# Nanobody variants against a Myxococcota plasmid stabilization system protein

The target is a plasmid stabilization system protein from Myxococcota.

Target sequence: MRVRYSLAAEAELADAVDWYASREDGERLVDRFLREVARVESLAGEGPRAWPEVEPGVRRVVLDRFPFSLIYRIAVDELQVLAVAHHSRRPGYWRDRLG

Starting nanobody (VHH), numbered sequentially rather than by an antibody scheme: DVQLVESGGGLVQPGGSLRLSCAASGFLSSWLLMGWFRQAPGKEREFIGAIISKSGYTFYAVSVKGRFTISRDNSKNTLYLQMNSLRPEDTAVYYCAAGDGLVVTPGSEAYWGQGTLVTVSS

In silico complex, binder last:
Amino acid sequence: MRVRYSLAAEAELADAVDWYASREDGERLVDRFLREVARVESLAGEGPRAWPEVEPGVRRVVLDRFPFSLIYRIAVDELQVLAVAHHSRRPGYWRDRLG
Amino acid sequence: DVQLVESGGGLVQPGGSLRLSCAASGFLSSWLLMGWFRQAPGKEREFIGAIISKSGYTFYAVSVKGRFTISRDNSKNTLYLQMNSLRPEDTAVYYCAAGDGLVVTPGSEAYWGQGTLVTVSS
Repeated sequence: MRVRYSLAAEAELADAVDWYASREDGERLVDRFLREVARVESLAGEGPRAWPEVEPGVRRVVLDRFPFSLIYRIAVDELQVLAVAHHSRRPGYWRDRLG
Repeated sequence: DVQLVESGGGLVQPGGSLRLSCAASGFLSSWLLMGWFRQAPGKEREFIGAIISKSGYTFYAVSVKGRFTISRDNSKNTLYLQMNSLRPEDTAVYYCAAGDGLVVTPGSEAYWGQGTLVTVSS
């Protein structure tokens, strides 16, 4: 299934990358972070219904070893990533992205 | 439709430099990632490096870090790969790719160019 990031989710991913890049050994941290995002994105694209709903029609997959989750919904022909959510954000802060 | 067209390949001596271009048409949607891949004869396609659309952050495979640089020109919808300190093992067909996700895999809705050949030889 095709995976598509919303503009807001893309911005959150970019912000996370910028933060990790600024850390000591930042290139390695960014590489690990992006590999983990790609891993969960690929799994969600292959089995979109494999992860629990956190609200009707909205699912969450938690990243290993990083404090982020992908928040997504299943559309007709694509999986839509609504947020790359840091675990410190309030639950459901992305609700206004449902449109 | 989205089309990606690579150019700039050719024959170059070891230690030389070459710049590849990837011109994108129909590049109006938000792309998460654009990147470069290569395939040497008898080998699988190898990731080289990519740029994240929003941040402009670039990252590279270990084999090319410090030698290759990715940049873009949004006014021309063009991605570049600057290759320096070229080695014979860099000989490959180089491909540009773009996708809405981070991973360009079989069955994803990613777009690929036709490839441009780079030969590094004396």

Every structure and binding outcome described here is a computational prediction, not a measurement.

Variant 1. The starting nanobody is the first template, the best design so far, on which each mutation is made and judged. V103R replaces a CDR3 valine that rests against target A38. Predicted binding is weaker, and the template is kept. The variant cannot be placed reliably on the target, so its contacts are unknown. A long, charged side chain may be a poor match for the small nonpolar surface of A38.

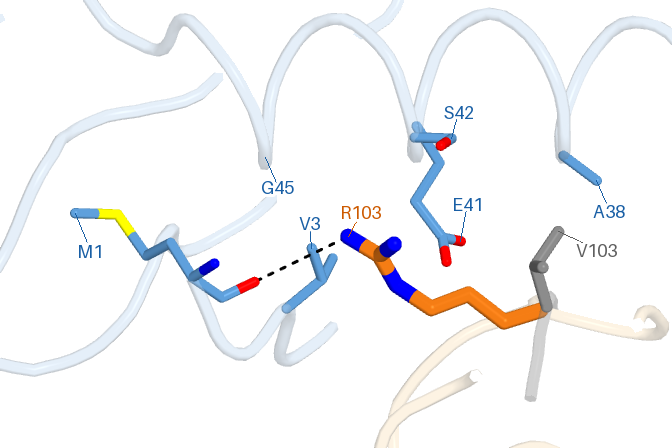
V103R near target A38, E41 and S42, with the old side chain in gray, the new one in orange and target residues in blue. Each close-up shows one of several predicted models, with close polar atoms joined by dashes; a bond that most other predictions lack is treated as absent in the text.

Variant 2. K54N shortens a CDR2 lysine that lies against target L7 and E10. The variant is inferior by the score and is set aside. No dependable binding geometry emerges. Asparagine has neither the hydrocarbon stem of lysine nor its positive charge, and either could matter beside a leucine and a glutamate.

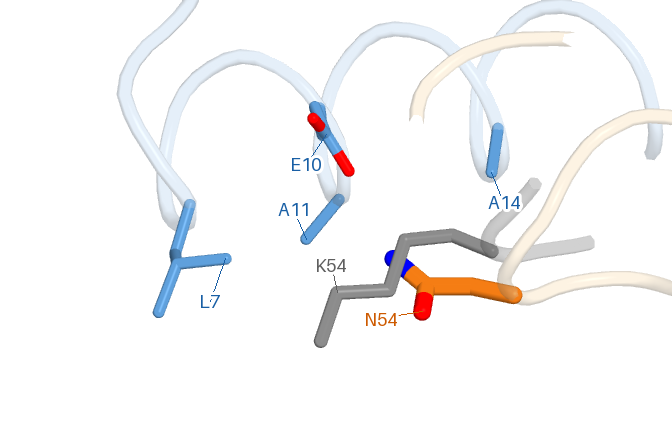
K54N with target L7, E10, A11 and A14.

Variant 3. L102W enlarges a CDR3 leucine that contacts target L13, L34, V37 and A38 and hydrogen-bonds through its backbone to E41. The mutation is predicted to weaken binding greatly, so leucine stays. The position of the tryptophan is uncertain, but its rigid double ring is probably too large for this hydrophobic patch of helical residues.

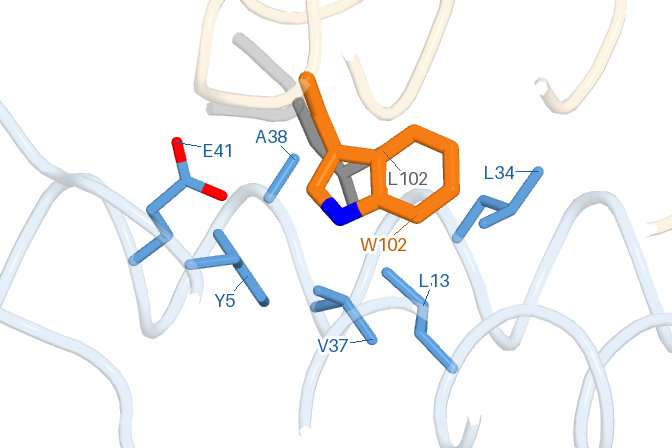
L102W among target L13, L34, V37, A38 and E41.

Variant 4. G101R adds a side chain to a CDR3 glycine that only grazes target V3, Y5 and E41. This is expected to hurt and is not retained. The modelled complex is too uncertain to assign contacts. There may be little room for a side chain here, or the loop may need the backbone flexibility of glycine.

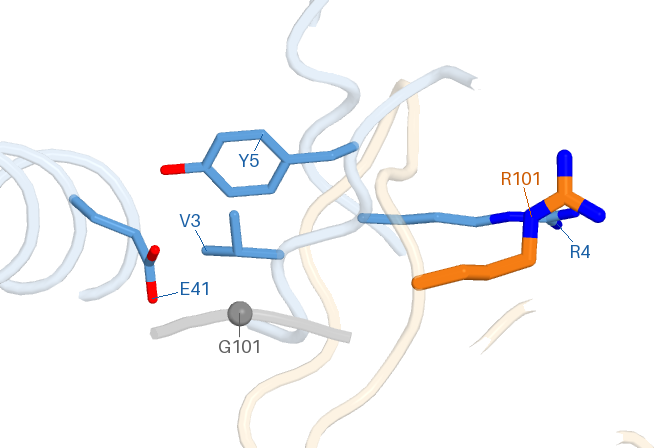
G101R laid onto the template's pose, with target V3, R4, Y5 and E41.

Variant 5. K54H puts a ring in place of the CDR2 lysine that touches target L7 and E10. Predicted binding is weaker, leaving the template unchanged. The histidine has no well-defined placement. Like asparagine, it is shorter than lysine and largely uncharged at neutral pH, which suggests that this position benefits from reach, positive charge or both.

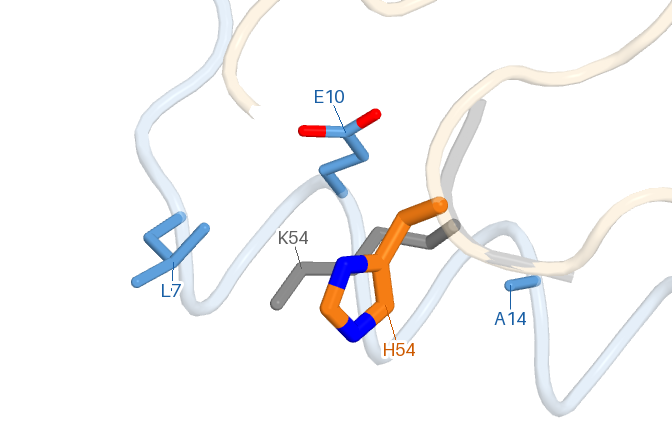
K54H laid onto the template's pose, with target L7, E10 and A14.

Variant 6. I52L moves the branch point of a CDR2 side chain that contacts target V17 and L34. The variant is far superior by the score and becomes the template. L52 keeps the contact with L34 but loses V17. Elsewhere, binder K54 gains contact with target A14, and binder L102 loses target L13. These exchanges do not readily explain so large a gain, although the shape of leucine may let CDR2 settle more comfortably against the helices.

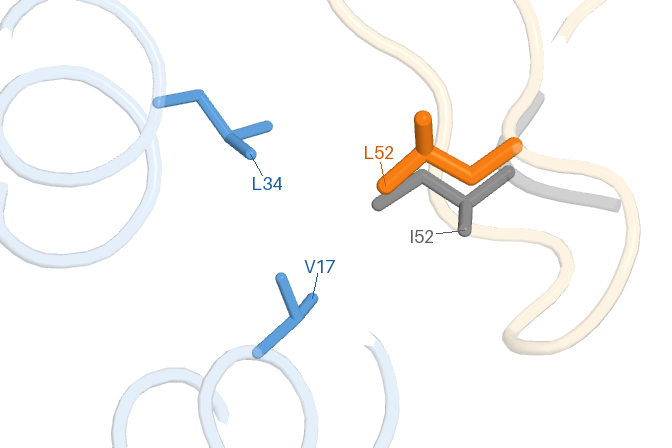
I52L with target V17 and L34.

Variant 7. D100L removes a CDR3 aspartate that forms salt bridges with target R2 and R4 and a backbone-to-backbone hydrogen bond with Y5. The mutation is predicted to strengthen binding and is carried forward. Leucine gives up the salt bridges but lies against both arginines and preserves the bond to Y5, while binder G101 gains a backbone-to-backbone hydrogen bond with target V3. Nonpolar contact and better pairing with the target strand appear to outweigh the lost charge interactions.

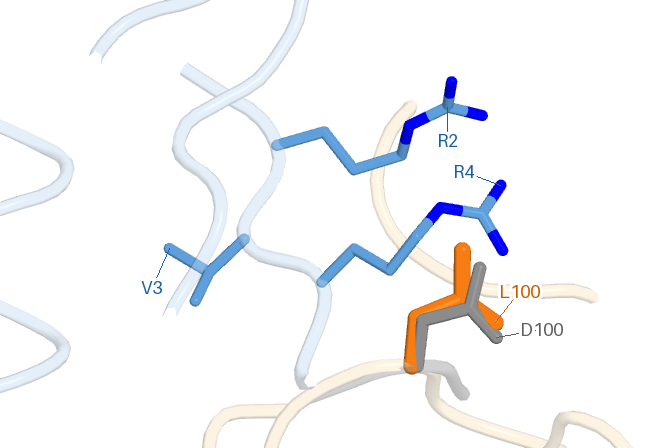
D100L with target R2, V3 and R4.

Variant 8. G101K replaces the glycine whose backbone now bonds to that of target V3. Predicted binding is much weaker, and glycine is kept. The prediction offers no trustworthy arrangement of the two proteins. As with arginine, a long, positively charged side chain may crowd the strand or distort the loop.

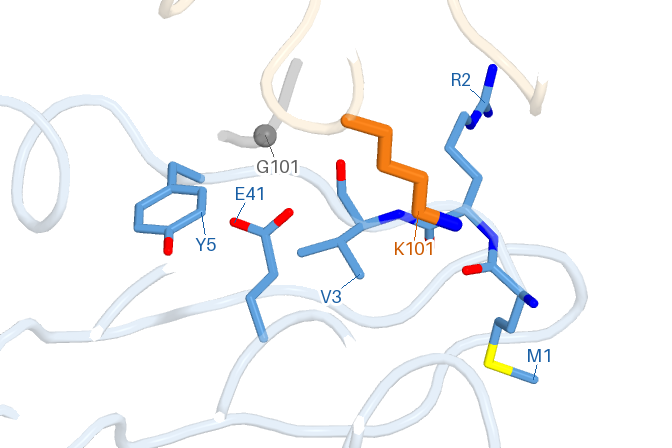
G101K laid onto the template's pose, with target R2, V3, Y5 and E41.

Variant 9. L102I substitutes an isomer for the CDR3 leucine, which in this template touches target L34, V37 and A38 and bonds through its backbone to E41. By the score the variant is far inferior, and it is dropped. Its contacts cannot be assigned with confidence. Because size and hydrophobicity hardly change, shape is the likely cause: branching next to the backbone may keep the side chain from seating properly.

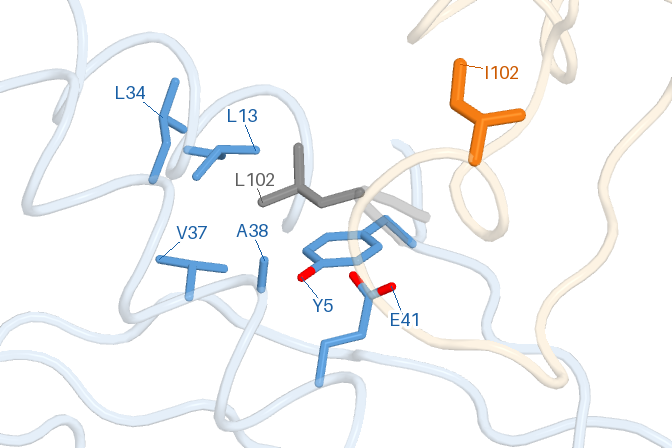
L102I laid onto the template's pose, with target L13, L34, V37, A38 and E41.

Variant 10. S55M lengthens a CDR2 serine that sits against target A14. The change is expected to hurt considerably, so the template stands. Methionine reaches both A14 and V17, but binder K54 loses a contact with target A11, and binder G101 loses its hydrogen bond to target V3. The added bulk may shift the nanobody enough to disturb other parts of the interface.

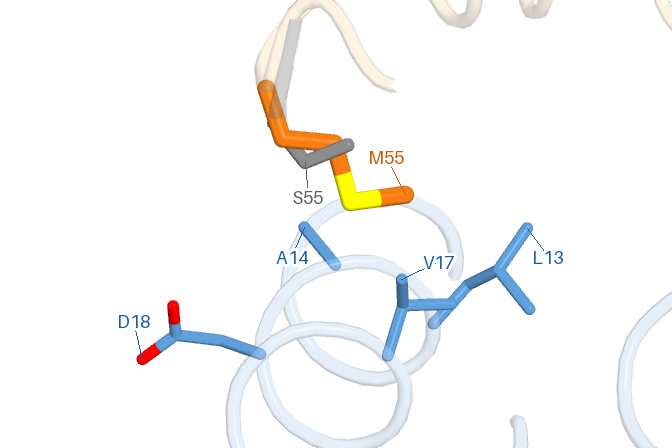
S55M with target L13, A14, V17 and D18.

Variant 11. W31I trims a CDR1 tryptophan that has only marginal contact with target E10. Predicted binding is stronger, and the mutation joins the template. Isoleucine makes similarly little contact with E10, so the contacts do not account for the gain. An indirect effect on the shape of CDR1 is possible.

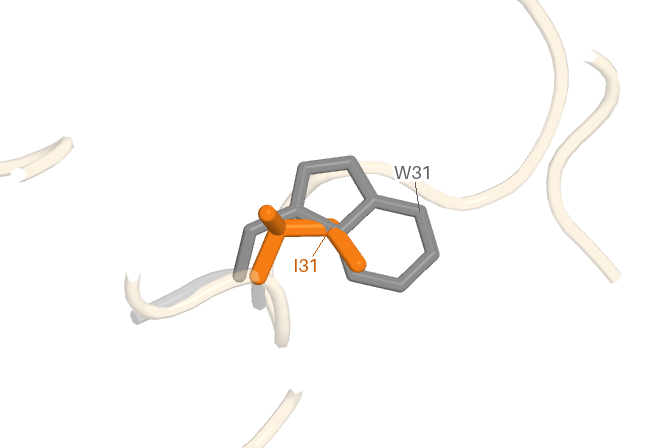
W31I, with no target residue close enough to be drawn.

Variant 12. S53R introduces a positive charge at a CDR2 serine that just brushes target E10. Predicted binding is essentially unchanged, and the template keeps serine. Arginine forms a salt bridge with E10, while the hydrogen bond from binder S30 to target R4 disappears. The two effects may cancel, or the new bridge may be worth little in competition with water.

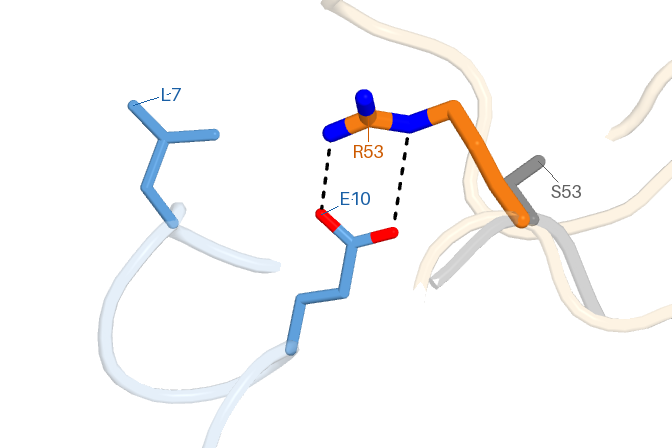
S53R with target L7 and E10.

Variant 13. L102Q puts a polar amide in place of the CDR3 leucine, here in contact with target V37 and A38 and bonded through its backbone to E41. The mutation is predicted to weaken binding sharply and is discarded. No reliable complex is obtained. Burying an amide against nonpolar residues is probably costly, and the results for tryptophan, isoleucine and glutamine together suggest a need for both the shape and the hydrophobicity of leucine.

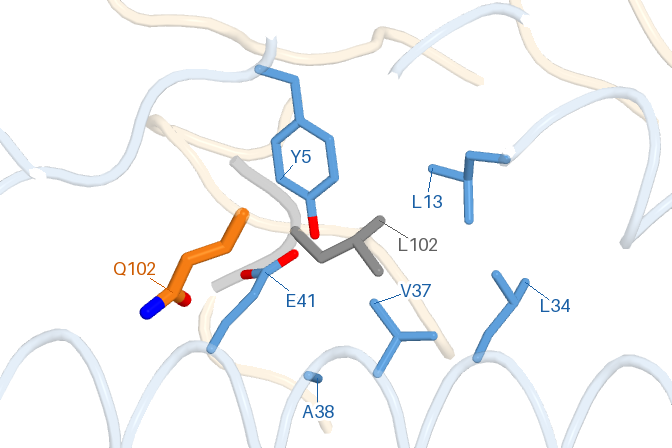
L102Q among target L13, L34, V37, A38 and E41.

Variant 14. E109F exchanges a CDR3 glutamate that lies against target R2 for an aromatic residue. Superior by the score, this variant becomes the template. Phenylalanine scarcely reaches R2, so no new contact explains the result. It may instead support the conformation of CDR3.

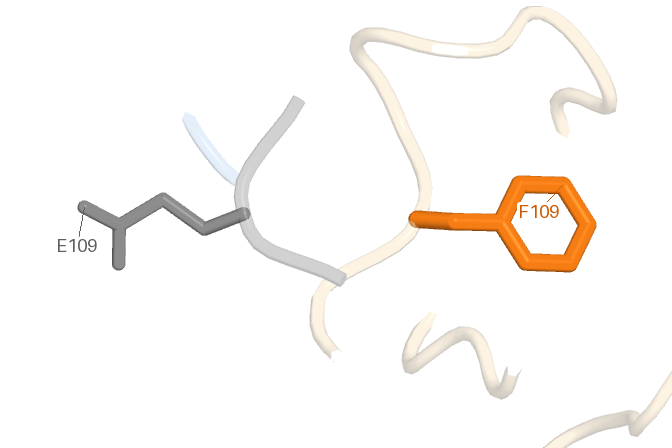
E109F, with the previous binder laid onto the new pose and no target residue close enough to be drawn.

Variant 15. Y57S removes a CDR2 aromatic ring that spans target V17, V30 and L34. Predicted binding is far weaker, and tyrosine is retained. How the variant would sit on the target is unresolved. Serine is presumably too small and polar to cover the hydrophobic surface beneath the ring.

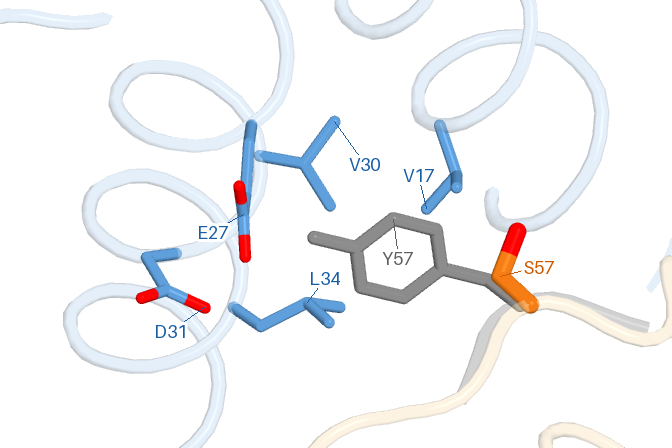
Y57S laid onto the template's pose, with target V17, E27, V30, D31 and L34.

Variant 16. S55K places a long, charged side chain at the CDR2 serine next to target A14. The variant is markedly inferior by the score and is not adopted. Lysine keeps the A14 contact and adds a salt bridge with target D18, so the contacts alone do not explain the loss. Since methionine also fares poorly, the position seems to favor a small residue.

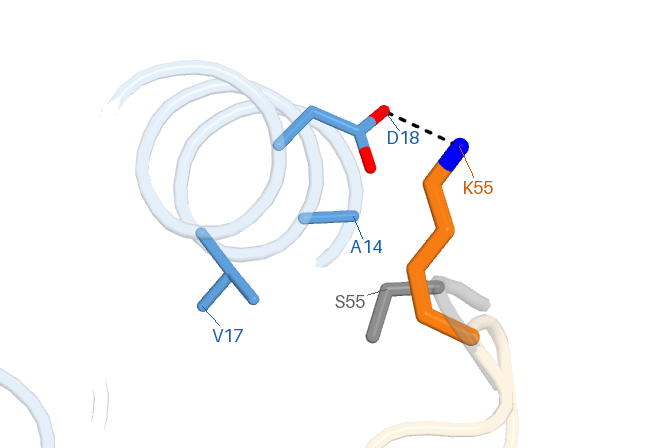
S55K with target A14, V17 and D18.

The best design in the series carries W31I/I52L/D100L/E109F. Its predicted binding is much stronger than that of the starting nanobody, and its interface is modelled with confidence.

Final sequence: DVQLVESGGGLVQPGGSLRLSCAASGFLSSILLMGWFRQAPGKEREFIGAILSKSGYTFYAVSVKGRFTISRDNSKNTLYLQMNSLRPEDTAVYYCAAGLGLVVTPGSFAYWGQGTLVTVSS

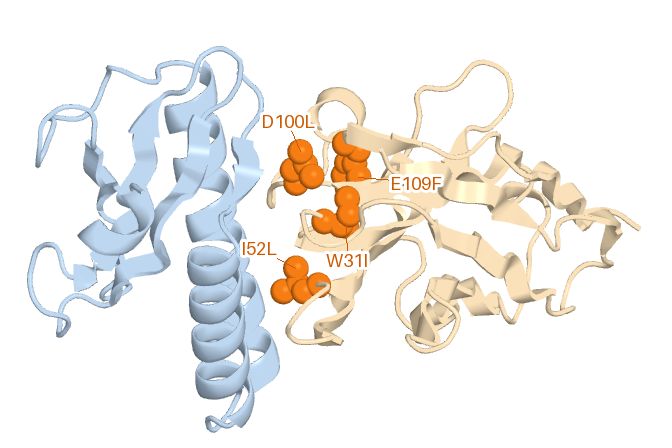
The whole final complex, with the target in pale blue, the binder in pale orange and the side chains that differ from the start as orange spheres.

For this target, the predictions favor a binder that covers the hydrophobic face of the helices with closely fitting side chains. Binder L102 contacts target L13, L34, V37 and A38, and the ring of binder Y57 covers target V17, V30 and L34. Leucine is strongly preferred to isoleucine at binder position 52, also against target L34. Nearby, the favored binder residues are lysine at 54, along target E10, A11 and A14, and a small serine at 55. Beside the target strand, leucine is preferred to aspartate at binder position 100, against target R2 and R4, and glycine is favored at 101. Isoleucine at 31 and phenylalanine at 109 are expected to help despite little direct contact.

Binder V103 rests on target A38, E41 and S42 and, like L102, hydrogen-bonds to E41 through its backbone. The other modelled contacts come from positions not varied here: binder L32 with target Y5, E10 and L13, binder F59 with target L34, a hydrogen bond from binder S30 to target R4, and a salt bridge from binder K65 to target E27.

On the binder, the predictions disfavor a bulkier, differently branched or polar residue at 102, loss of the ring at 57, long side chains at 55 or 101, shorter neutral ones at 54, and arginine at 103. Salt bridges from positions 53, 55 and 100 bring no net predicted advantage, so at these sites the predictions favor fit over added charge pairing.